The target was a phosphatase from the Mucorales, an order of fungi, and the sequence used may be just one domain of the protein.

Target sequence: MPTEDTKLPLESDLYQTLECGADGKPGGILITSFGQQVWPHIWLGGYKALESHSFLKKNNITHILTLGHFKHTYEPDQFVHKIIRITDNPEANIIQYFPETVEFISHAVDKNENILVHCLAGVSRSPTVVTAYLMATQKLRYKEALAKIRQSRPFVNPNPGFIRQLKLFQDMDYTFDPQHSAYLEYKKQHPIDAGHVGHSEYE

Starting antibody Fv: VH: EVKLVESGGGLVKLGGSLKLSCAASGFTFSKSEMSWVRQTPEKRLELVAAIIEIEPYTYYPDTVKGLFTISRDNAKNTLYLQMSRLKSEDTALYYCTRISLDLLPGRAFDYWGQGTSVTVSS VL: DIVLTQSTSSLSASLGDRVTITCRASQDINKFLSWYQQRPDGTVKLLIYYASNLQSGVPSRFSGSGSGTDYSLTITNLEQEDIATYFCQQGNYGQPITFGGGTKLEIK

Modelled complex:
């Protein structure tokens, strides 16, 4: 199917599971959209949600939070956009960004404006950040926050290092202070701030 | 219709080199994540290389790291696999594949070519 | 690496039968399991992703189930075109992608 004036890379091809998703699948989950609304005003997805102009327009997205090292950016004047350059690596330090990501998400939500929070596949980096937001604003334990997200996007699965950092955020009473004893102890036990030198994986 | 067509396979001497090609059509290649999967004579399937375009990253299992190089030419809609210092265990049918990252969770290979055969002989 | 074991390497069945092919992972793969059909001519087709989601264009007589370490593919009302080898594949994030050893289905 040709591009631009055709179905490819058209949203119709990316919605193929919509046409077939429910038929004959005992216990399956119907995937109907590039991204899902996981909380009032908060949409979670991968890079294809960002690419889809019709998805962004249909859902009235005005704010974008990007987690990753993407070469291509979107139309910057059209959106309020924050970029956190982080890999999906258990050794990547994501907790240090929670103050600014919680603030950015809150800025959209408190104005009743819609935000897309995305990474490459919408499985690890972006769910971690949204989980931290729910934890901080709703005073939820990390498993409770993840469970709420999974009601709408059931395959989210932060990497084990991000899970440990969500637990740490919970133990630090939903704040981040680089001098907090729990954070300093965590850094003694786990390689963090190692950046991208260890194992790297795609989502 | 999505179409992936491999070429460049054949007979190659032990220690030799070979470059495989995959012509892609029916989708926006420049925004797609691509890989090579091989099937050994024992019918085992193995991912041997992947390339993620939009957040640049290449993957190789330890068995071929430093020996195989995946690359792409987006202007030609073509994926490549450069193989070096070939061993008898590299004898396989090599498939060009597309990786789904978003709507097909679990890193599924949603489209496959017909494969191109590589035989490494002494 | 995560090892996927398909304990049955070969299976014979009759037209119209129901068959179940199993796949066991060496650790929890969070339902990130896919099933593929490889026909005798070597063509490969994705059938099932995320353990139980049917890929577009795949007949509804195919279904998948499972969680944790134990997964299965069920084919009902077997047809001649179902002669193939069936592979499971895990795509658990943070782990190298691996495939099962395959189950060859023959129809009597």
């Amino acid at each position: 199917m040709p591009t631009e004036d055709t179905k490819l890379p058209l949203e119709s091809d990316l919605y193929q599971t919509l046409e077939c998703g429910a038929d004959g699948k005992p216990g399956g989950i119907l995937i109907t959209s590039f991204g899902q609304q996981v909380w009032p005003h908060i949409w979670l997805g991968g890079y294809k949600a960002l690419e889809s102009h019709s998805f962004l327009k249909k859902n009235n997205i005005t704010h974008i939070l990007t987690l990753g090292h993407f070469k291509h950016t979107y139309e910057p004047d059209q959106f309020v956009h924050k970029i956190i350059r982080i890999t999906d690596n258990p050794e990547a330090n994501i907790i240090q960004y929670f103050p600014e990501t919680v603030e950015f998400i809150s800025h959209a939500v408190d104005k009743n404006e819609n935000i897309l929070v995305h990474c490459l596949a919408g499985v690890s980096r972006s769910p971690t950040v949204v989980t931290a937001y729910l934890m901080a604003t709703q005073k939820l334990r990390y498993k409770e926050a993840l469970a709420k997200i999974r009601q709408s996007r059931p395959f989210v699965n932060p990497n084990p290092g991000f899970i440990r950092q969500l637990k740490l955020f919970q133990d630090m009473d939903y704040t981040f202070d680089p001098q907090h004893s729990a954070y300093l102890e965590y850094k003694k036990q786990h390689p963090i701030d190692a950046g991208h030198v260890g194992h790297s994986e795609y989502e | 219709e999505v179409k992936l067509v491999e070429s460049g396979g054949g007979l190659v001497k032990l220690g030799g080199s070979l470059k495989l090609s995959c012509a892609a059509s029916g989708f926006t290649f420049s925004k797609s994540e691509m890989s090579w999967v091989r099937q050994t004579p024992e019918k085992r399937l193995e991912l041997v290389a992947a390339i993620i375009e939009i957040e640049p990253y290449t993957y190789y299992p330890d068995t071929v790291k430093g020996l195989f190089t995946i690359s792409r030419d987006n202007a030609k809609n073509t994926l490549y696999l450069q193989m070096s210092r070939l061993k008898s265990e590299d004898t396989a049918l090599y498939y060009c594949t597309r990786i789904s990252l978003d709507l097909l969770p679990g890193r599924a290979f949603d489209y496959w070519g017909q494969g191109t055969s590589v035989t490494v002989s002494s | 690496d995560i090892v996927l074991t398909q304990s049955t390497s070969s299976l014979s069945a009759s037209l119209g039968d129901r068959v179940t092919i199993t796949c066991r992972a060496s650790q929890d793969i969070n339902k990130f399991l896919s099933w593929y059909q490889q026909r005798p001519d070597g063509t490969v087709k994705l059938l099932i992703y995320y353990a139980s989601n049917l890929q577009s264009g795949v007949p509804s007589r195919f279904s998948g189930s499972g969680s944790g370490t134990d997964y299965s593919l069920t084919i009902t009302n077997l047809e001649q075109e179902d002669i193939a080898t069936y592979f499971c594949q895990q795509g658990n994030y943070g782990q190298p992608i691996t495939f099962g050893g395959g189950t060859k289905l023959e129809i009597k």

The site consisted mostly of loops. It offered nonpolar side chains such as Leu120, Ala121, Val123 and Phe155, together with charged ones such as Lys48, Glu51, Lys71 and Arg125. The starting design also rested against Tyr202 in the target's C-terminal tail.

Antibody residues carry the label VH or VL and are numbered sequentially along each chain; unlabelled residues belong to the target. Every structure and outcome here was a computer prediction, and none was measured in a laboratory.

## Mutant 1: VH Thr28Asn/Asp102Arg

VH Thr28 in CDR-H1 only grazed Thr3, while VH Asp102 in CDR-H3 lay against Gly46 and Lys48. Swapping in Asn and Arg left a far weaker predicted binder, with no reliable placement on the target. An arginine beside Lys48 may have been repelled, although the two changes were not tested separately.

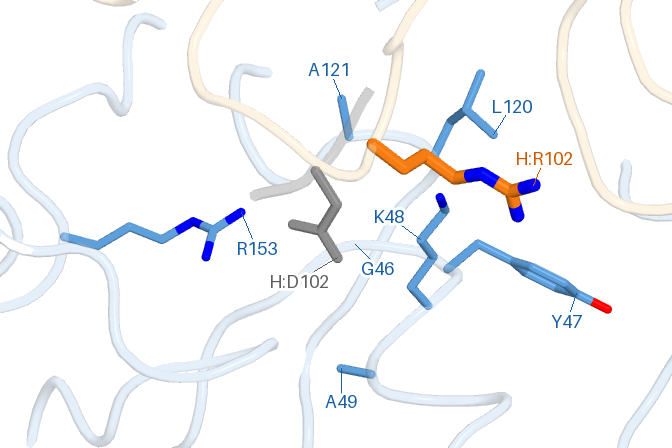
VH Asp102Arg overlaid on the earlier pose near Gly46, Lys48 and Arg153, with the old side chain gray, the new one orange and target residues blue. Dashes in these pictures mark polar contacts in a single prediction; a bond that most other predictions lack is treated as absent in the text.

## Mutant 2: VH Glu53Asp, VL Gln95Tyr

Neither VH Glu53 in CDR-H2 nor VL Gln95 in CDR-L3 had a lasting contact with the target. With both replaced, the predicted verdict was improvement, and this became the best design so far. VH Asp53 just reached Lys71, and VL Tyr95 stayed out of contact. The Fv moved, and VH Tyr57 let go of Ser200. These contacts did not explain the gain.

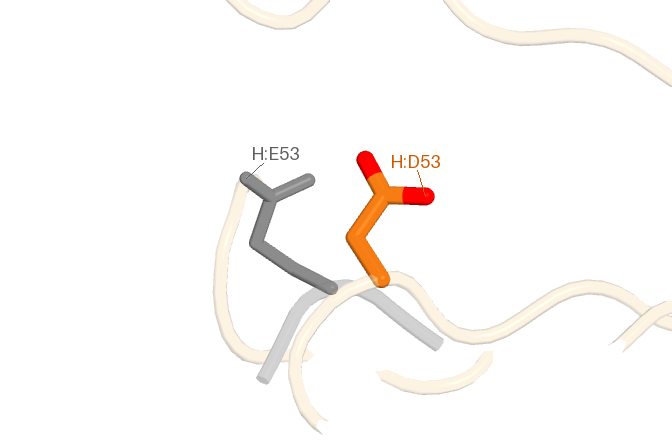
VH Glu53Asp, with no target residue near enough to be drawn.

## Mutant 3: VH Glu55Thr, VL Tyr93Ile

VH Glu55 in CDR-H2 nestled against Gly68, His69 and Phe70, hydrogen-bonded to the His69 backbone and formed a salt bridge with Arg125. VL Tyr93 in CDR-L3 covered Ala121 and Val123. In terms of predicted binding, this mutant was a long step backward, and no convincing complex emerged. Short, neutral threonine could not supply the salt bridge, a plausible cause, though losing the aromatic ring may also have mattered.

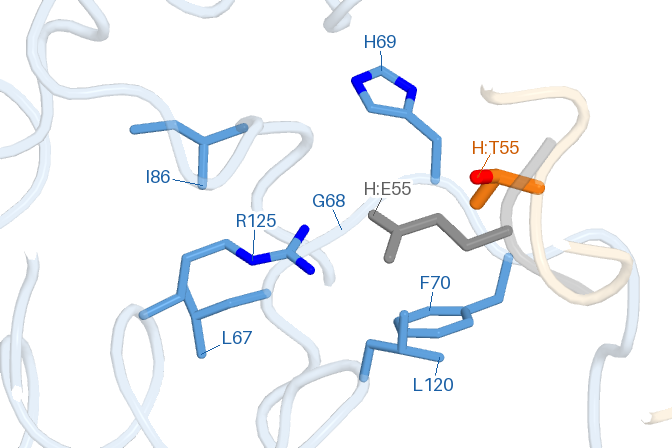
VH Glu55Thr overlaid on the earlier pose beside Gly68, His69, Phe70 and Arg125.

## Mutant 4: VH Asp53Glu, VL Phe32Met

VH Asp53 brushed Lys71, and VL Phe32 in CDR-L1 leaned on Asn157. Restoring the glutamate and introducing methionine weakened modelled binding. VH Glu53 formed a salt bridge with Lys71 and VL Met32 met Phe155, but the Fv shifted, loosening VH Lys31 from Glu51 and VH Ile52 from Leu120. The new salt bridge apparently did not make up for the lost packing.

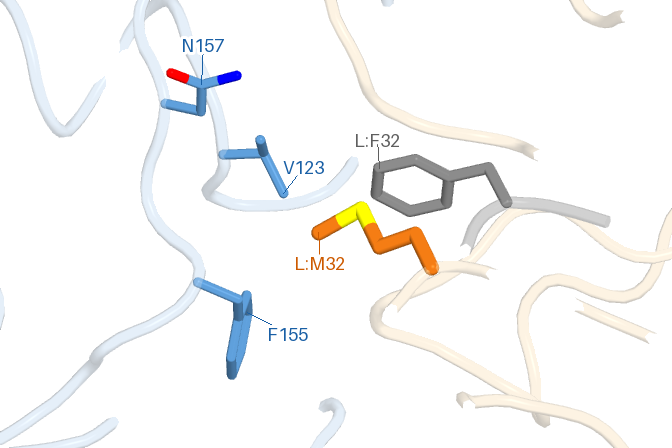
VL Phe32Met with Val123, Phe155 and Asn157.

## Mutant 5: VH Ile54Asn/Tyr57His

In CDR-H2, VH Ile54 sat against Tyr47 and Leu120 and shared a backbone hydrogen bond with Lys71, while VH Tyr57 no longer held the target. Next to the best design so far, this mutant was predicted to bind far worse, and its position was uncertain. A polar amide on a hydrophobic patch was the likelier problem, since burying it means shedding water.

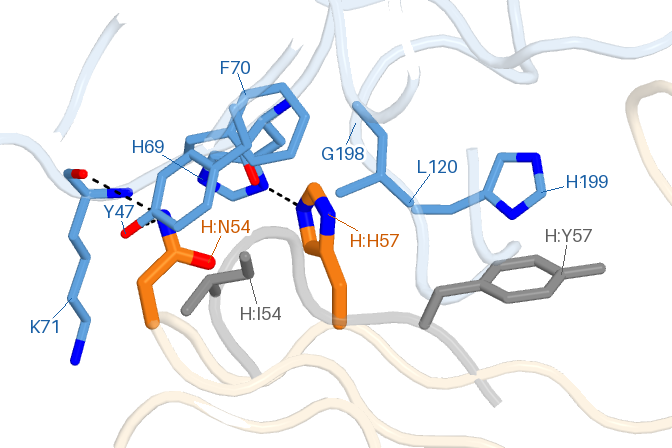
VH Ile54Asn/Tyr57His with Tyr47, Lys71, Leu120 and His199.

## Mutant 6: VL Tyr93Phe

This change removed the hydroxyl from the ring covering Ala121 and Val123. With it in place, predicted binding stayed about level, and the change was not kept. VL Phe93 held both contacts, while a shift of the Fv drew VH Glu55 away from Gly68. The hydroxyl seemed dispensable, as would be expected beside nonpolar partners.

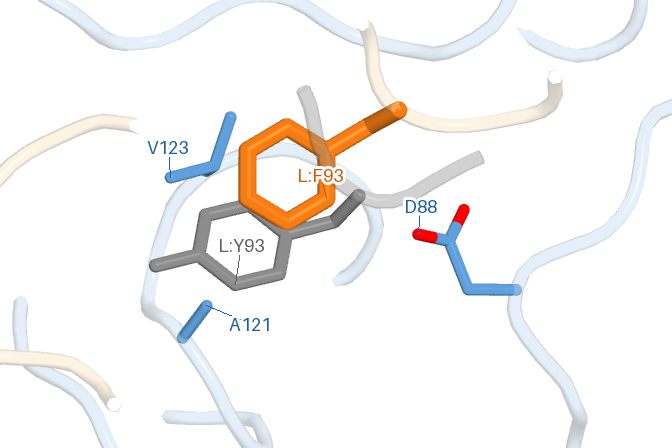
VL Tyr93Phe with Asp88, Ala121 and Val123.

## Mutant 7: VH Ile52Phe, VL Tyr50Phe

VH Ile52 in CDR-H2 touched Leu120, and VL Tyr50 in CDR-L2 touched Ile29 and Phe155. Two phenylalanines here made the Fv a much weaker binder in the prediction. VH Phe52 still reached Leu120, but VL Phe50 retained only Phe155. VH Ile54 moved toward Phe70, losing Leu120 and its backbone bond to Lys71. The bulkier ring may have pushed CDR-H2 out of register, though the VL change could have contributed.

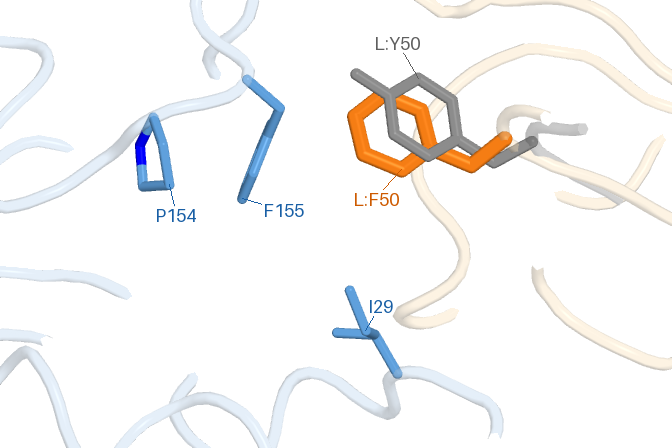
VL Tyr50Phe with Ile29, Pro154 and Phe155.

## Mutant 8: VH Lys31Arg/Arg107Phe

VH Lys31 in CDR-H1 lay along Glu51 and formed a salt bridge with it, while VH Arg107 in CDR-H3 skimmed Leu120. The computed verdict on the pair was impaired binding. VH Arg31 kept the bridge without the close packing, and VH Phe107 found Tyr202. Elsewhere, VH Asp53 paired with Lys71 and VH Pro105 reached Ala121, but VH Asp102 left Lys48. With gains and losses mixed, the cause was unclear.

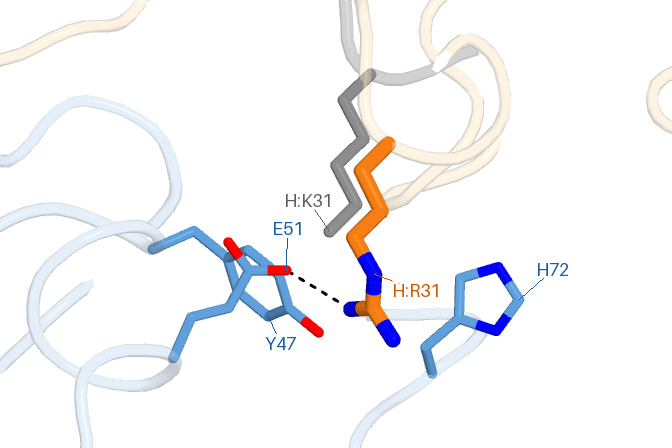
VH Lys31Arg with Tyr47, Glu51 and His72.

## Mutant 9: VH Lys31Asp/Asp102Ser

VH Lys31 paired with Glu51, and VH Asp102 touched Gly46 and Lys48, hydrogen-bonding to the latter's backbone. For modelled binding, replacing both was a step down from the best design so far. VH Asp31 put a negative charge close to Glu51, and VH Ser102 lost hold of the target. Repulsion and the missing hydrogen bond could each have played a part.

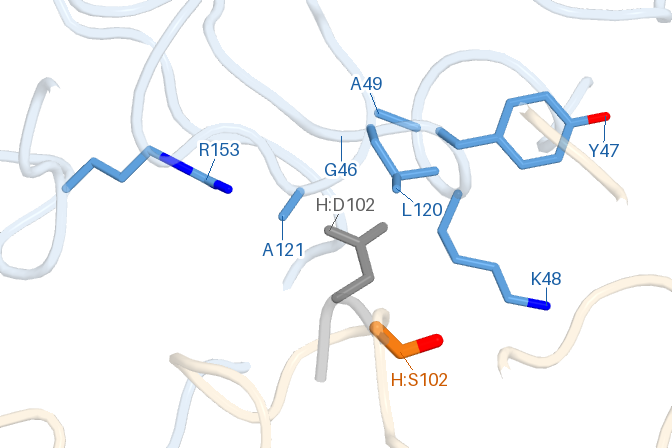
VH Asp102Ser with Gly46, Tyr47, Lys48 and Arg153.

## Mutant 10: VH Glu55Arg/Leu101Ile

VH Glu55 linked the His69 backbone and Arg125, while VH Leu101 in CDR-H3 rested on Leu120. These changes sharply weakened predicted binding and left the Fv without a dependable pose. Leucine to isoleucine was modest chemistry, whereas the charge reversal would have set arginine against Arg125. Together with mutant 3, this suggested a need for the acid, although both mutants carried a second change.

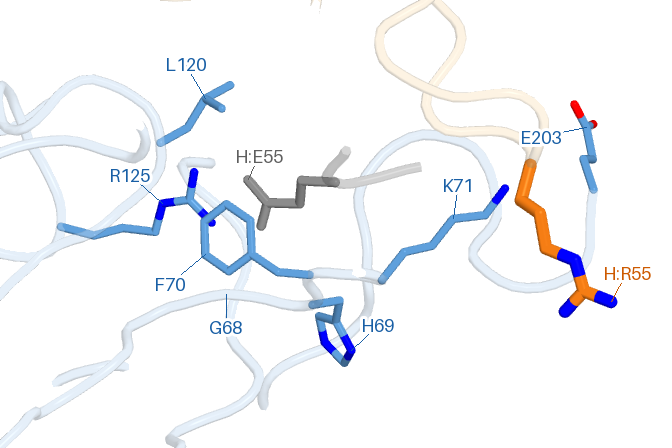
VH Glu55Arg overlaid on the earlier pose near His69, Phe70, Lys71 and Arg125.

## Mutant 11: VH Leu101Phe, VL Asn30Arg

VH Leu101 contacted Leu120, and VL Asn30 in CDR-L1 lightly touched Asn157. Compared with the best design so far, this mutant was expected to bind far worse. Yet VH Phe101 spread across Tyr47, Leu120 and Ala121, and VL Arg30 hydrogen-bonded to Asn157 and the Val156 backbone. That arginine also approached Arg150, and VH Ile54 and VH Lys31 lost packing with Leu120 and Glu51, respectively. Crowding and repulsion may have outweighed the new contacts.

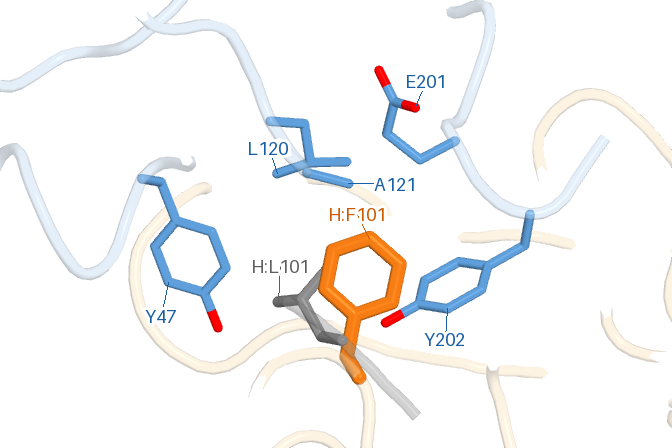
VH Leu101Phe with Tyr47, Leu120, Ala121 and Tyr202.

## Mutant 12: VH Ile54Val, VL Gln55Tyr

VH Ile54 spanned Tyr47 and Leu120, whereas VL Gln55 in CDR-L2 stood clear of the target. With valine and tyrosine in place, computed binding held roughly steady, and neither was adopted. VH Val54 no longer reached Leu120 but kept Tyr47 and the backbone bond to Lys71, and VL Tyr55 remained disengaged. A smaller side chain seemed acceptable at VH 54 if it stayed hydrophobic.

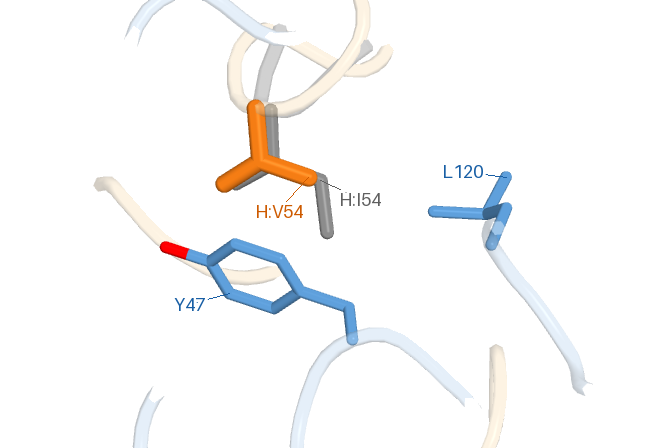
VH Ile54Val with Tyr47 and Leu120.

## Mutant 13: VH Thr58Ser/Leu103Glu

VH Thr58 in CDR-H2 grazed Glu203, and VH Leu103 in CDR-H3 had only glancing contact with Ile31 and Phe34. Swapping in Ser and Glu left an about equally good predicted binder, so the best design so far stood. VH Ser58 lost touch with the target, and VH Glu103 settled against Lys48. One weak interaction had perhaps been traded for another.

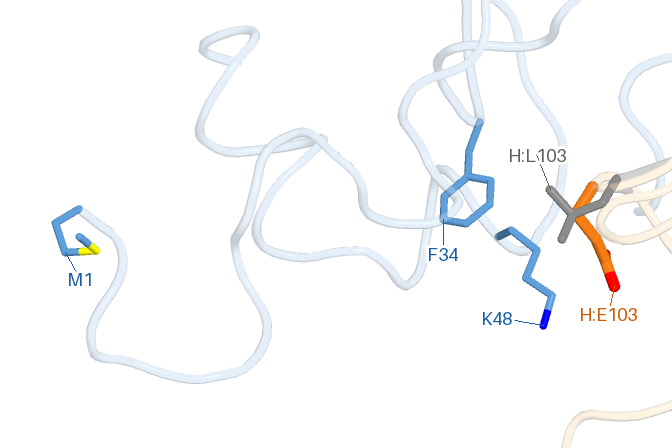
VH Leu103Glu with Met1, Phe34 and Lys48.

## Mutant 14: VH Ile54Asp, VL Tyr93Phe

This mutant altered the isoleucine on Tyr47 and Leu120 and the ring on Ala121 and Val123. The predicted verdict was severe impairment. VL Phe93 kept its contacts, but VH Asp54 held only Tyr47. The backbone bond to Lys71 disappeared, VH Glu55 lost its hydrogen bond to His69, and VH Pro56 slid from Lys71 to His69. Because VL Tyr93Phe alone had been neutral, the aspartate was the probable cause: a charge on this hydrophobic patch seemed to unseat the loop.

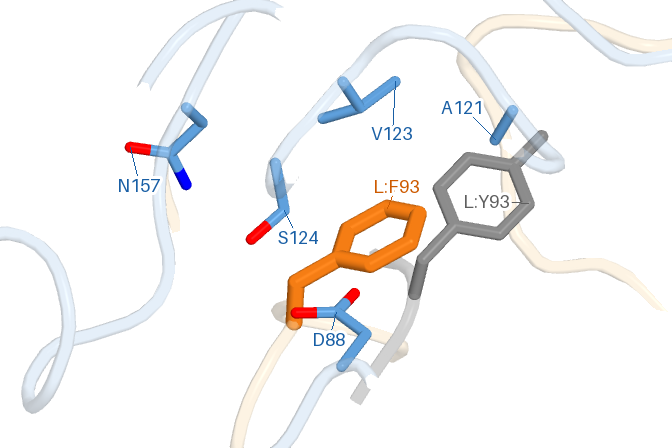
VL Tyr93Phe with Ala121, Val123 and Asn157.

## Mutant 15: VL Asn92Val

VL Asn92 in CDR-L3 made only slight contact with Asn157. In terms of predicted binding, valine was an improvement, and this became the best design so far. VL Val92 itself hardly touched Asn157, but as the Fv resettled, VL Asn30 gained a hydrogen bond to that residue and VL Phe32 reached Val123. The benefit was probably indirect, through better seating of neighbouring CDR-L1.

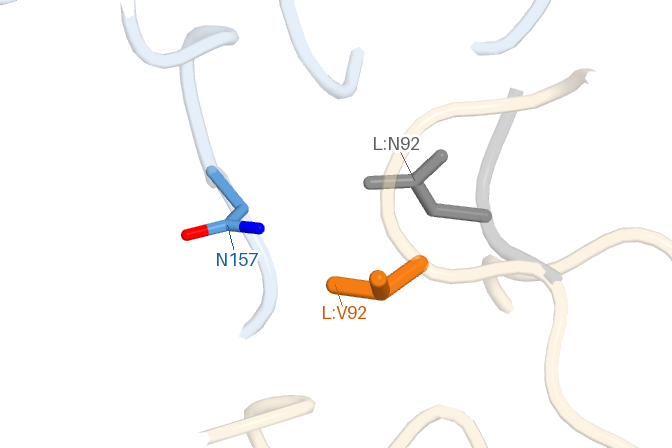
VL Asn92Val beside Asn157.

## Mutant 16: VH Tyr57Ser/Gly106Ala

VH Tyr57 now just brushed His199, and VH Gly106 in CDR-H3 had no persistent partner. The two changes strengthened modelled binding and were kept. Neither new residue held the target, but the Fv adjusted and VH Pro105 came to rest on Ala121. Alanine may have stiffened CDR-H3, or serine may have removed unhelpful bulk near the tail; the mutant could not distinguish these.

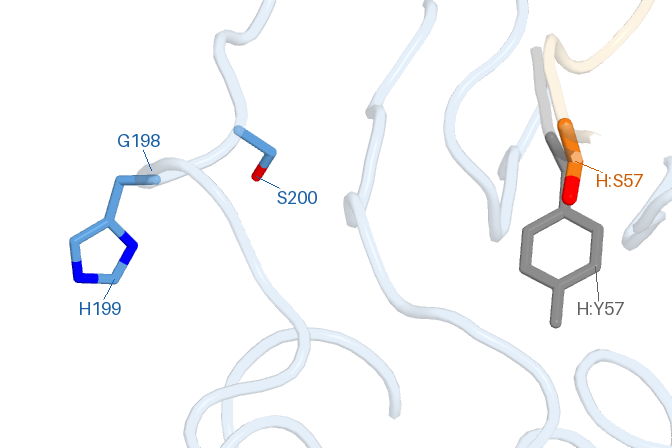
VH Tyr57Ser with Gly198, His199 and Ser200.

## The resulting design

Mutant 16 was the best design overall, combining VH Glu53Asp/Tyr57Ser/Gly106Ala with VL Asn92Val/Gln95Tyr. Its interface was modelled with confidence, and it was predicted to bind far better than the start.

Final sequence: VH: EVKLVESGGGLVKLGGSLKLSCAASGFTFSKSEMSWVRQTPEKRLELVAAIIDIEPSTYYPDTVKGLFTISRDNAKNTLYLQMSRLKSEDTALYYCTRISLDLLPARAFDYWGQGTSVTVSS VL: DIVLTQSTSSLSASLGDRVTITCRASQDINKFLSWYQQRPDGTVKLLIYYASNLQSGVPSRFSGSGSGTDYSLTITNLEQEDIATYFCQQGVYGYPITFGGGTKLEIK

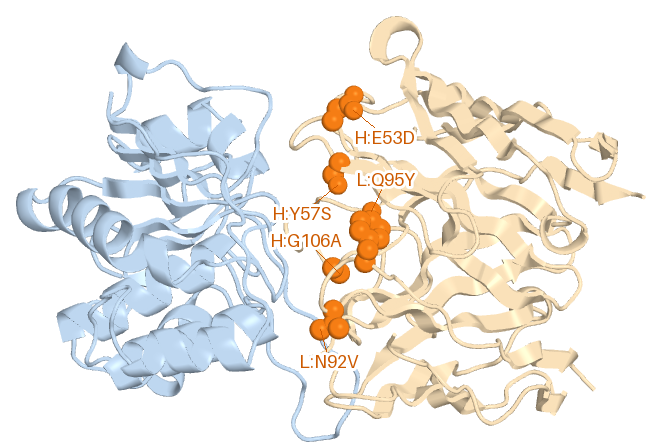
The final complex, with the target pale blue, the Fv pale orange and side chains that differ from the start as orange spheres.

## What this target wanted

The predictions favored a firmly seated CDR-H2: glutamate at VH 55, facing Arg125 and the His69 backbone, and a branched hydrophobic residue at VH 54, against Tyr47. Aliphatic VH Ile52 and VH Leu101 covered Leu120, and VH Lys31 complemented Glu51.

In the final model, VH Leu103, VH Leu104 and VH Pro105 lay across the nonpolar surface of Ile29, Ile31, Phe34 and Phe155, and VH Arg107 paired with Asp88. Aromatic VL Phe32 and VL Tyr50 met Val123 and Phe155, respectively, and VL Tyr93 had moved to Asn159 and Pro160. VL Asn30, VL Ser52 and VL Asn53 supplied hydrogen bonds. The early contacts with Tyr202 were no longer part of the interface.

The predictions disfavored mutants that removed the VH 55 acid, made VH 54 polar, enlarged VH 52 or VH 101 to phenylalanine, or brought like charges together, though most of that evidence came from paired changes. New contacts were no guarantee of progress. What the predictions favored was keeping the central interactions and adjusting residues at their margins, where side chains with little or no target contact appeared to help their neighbours fit.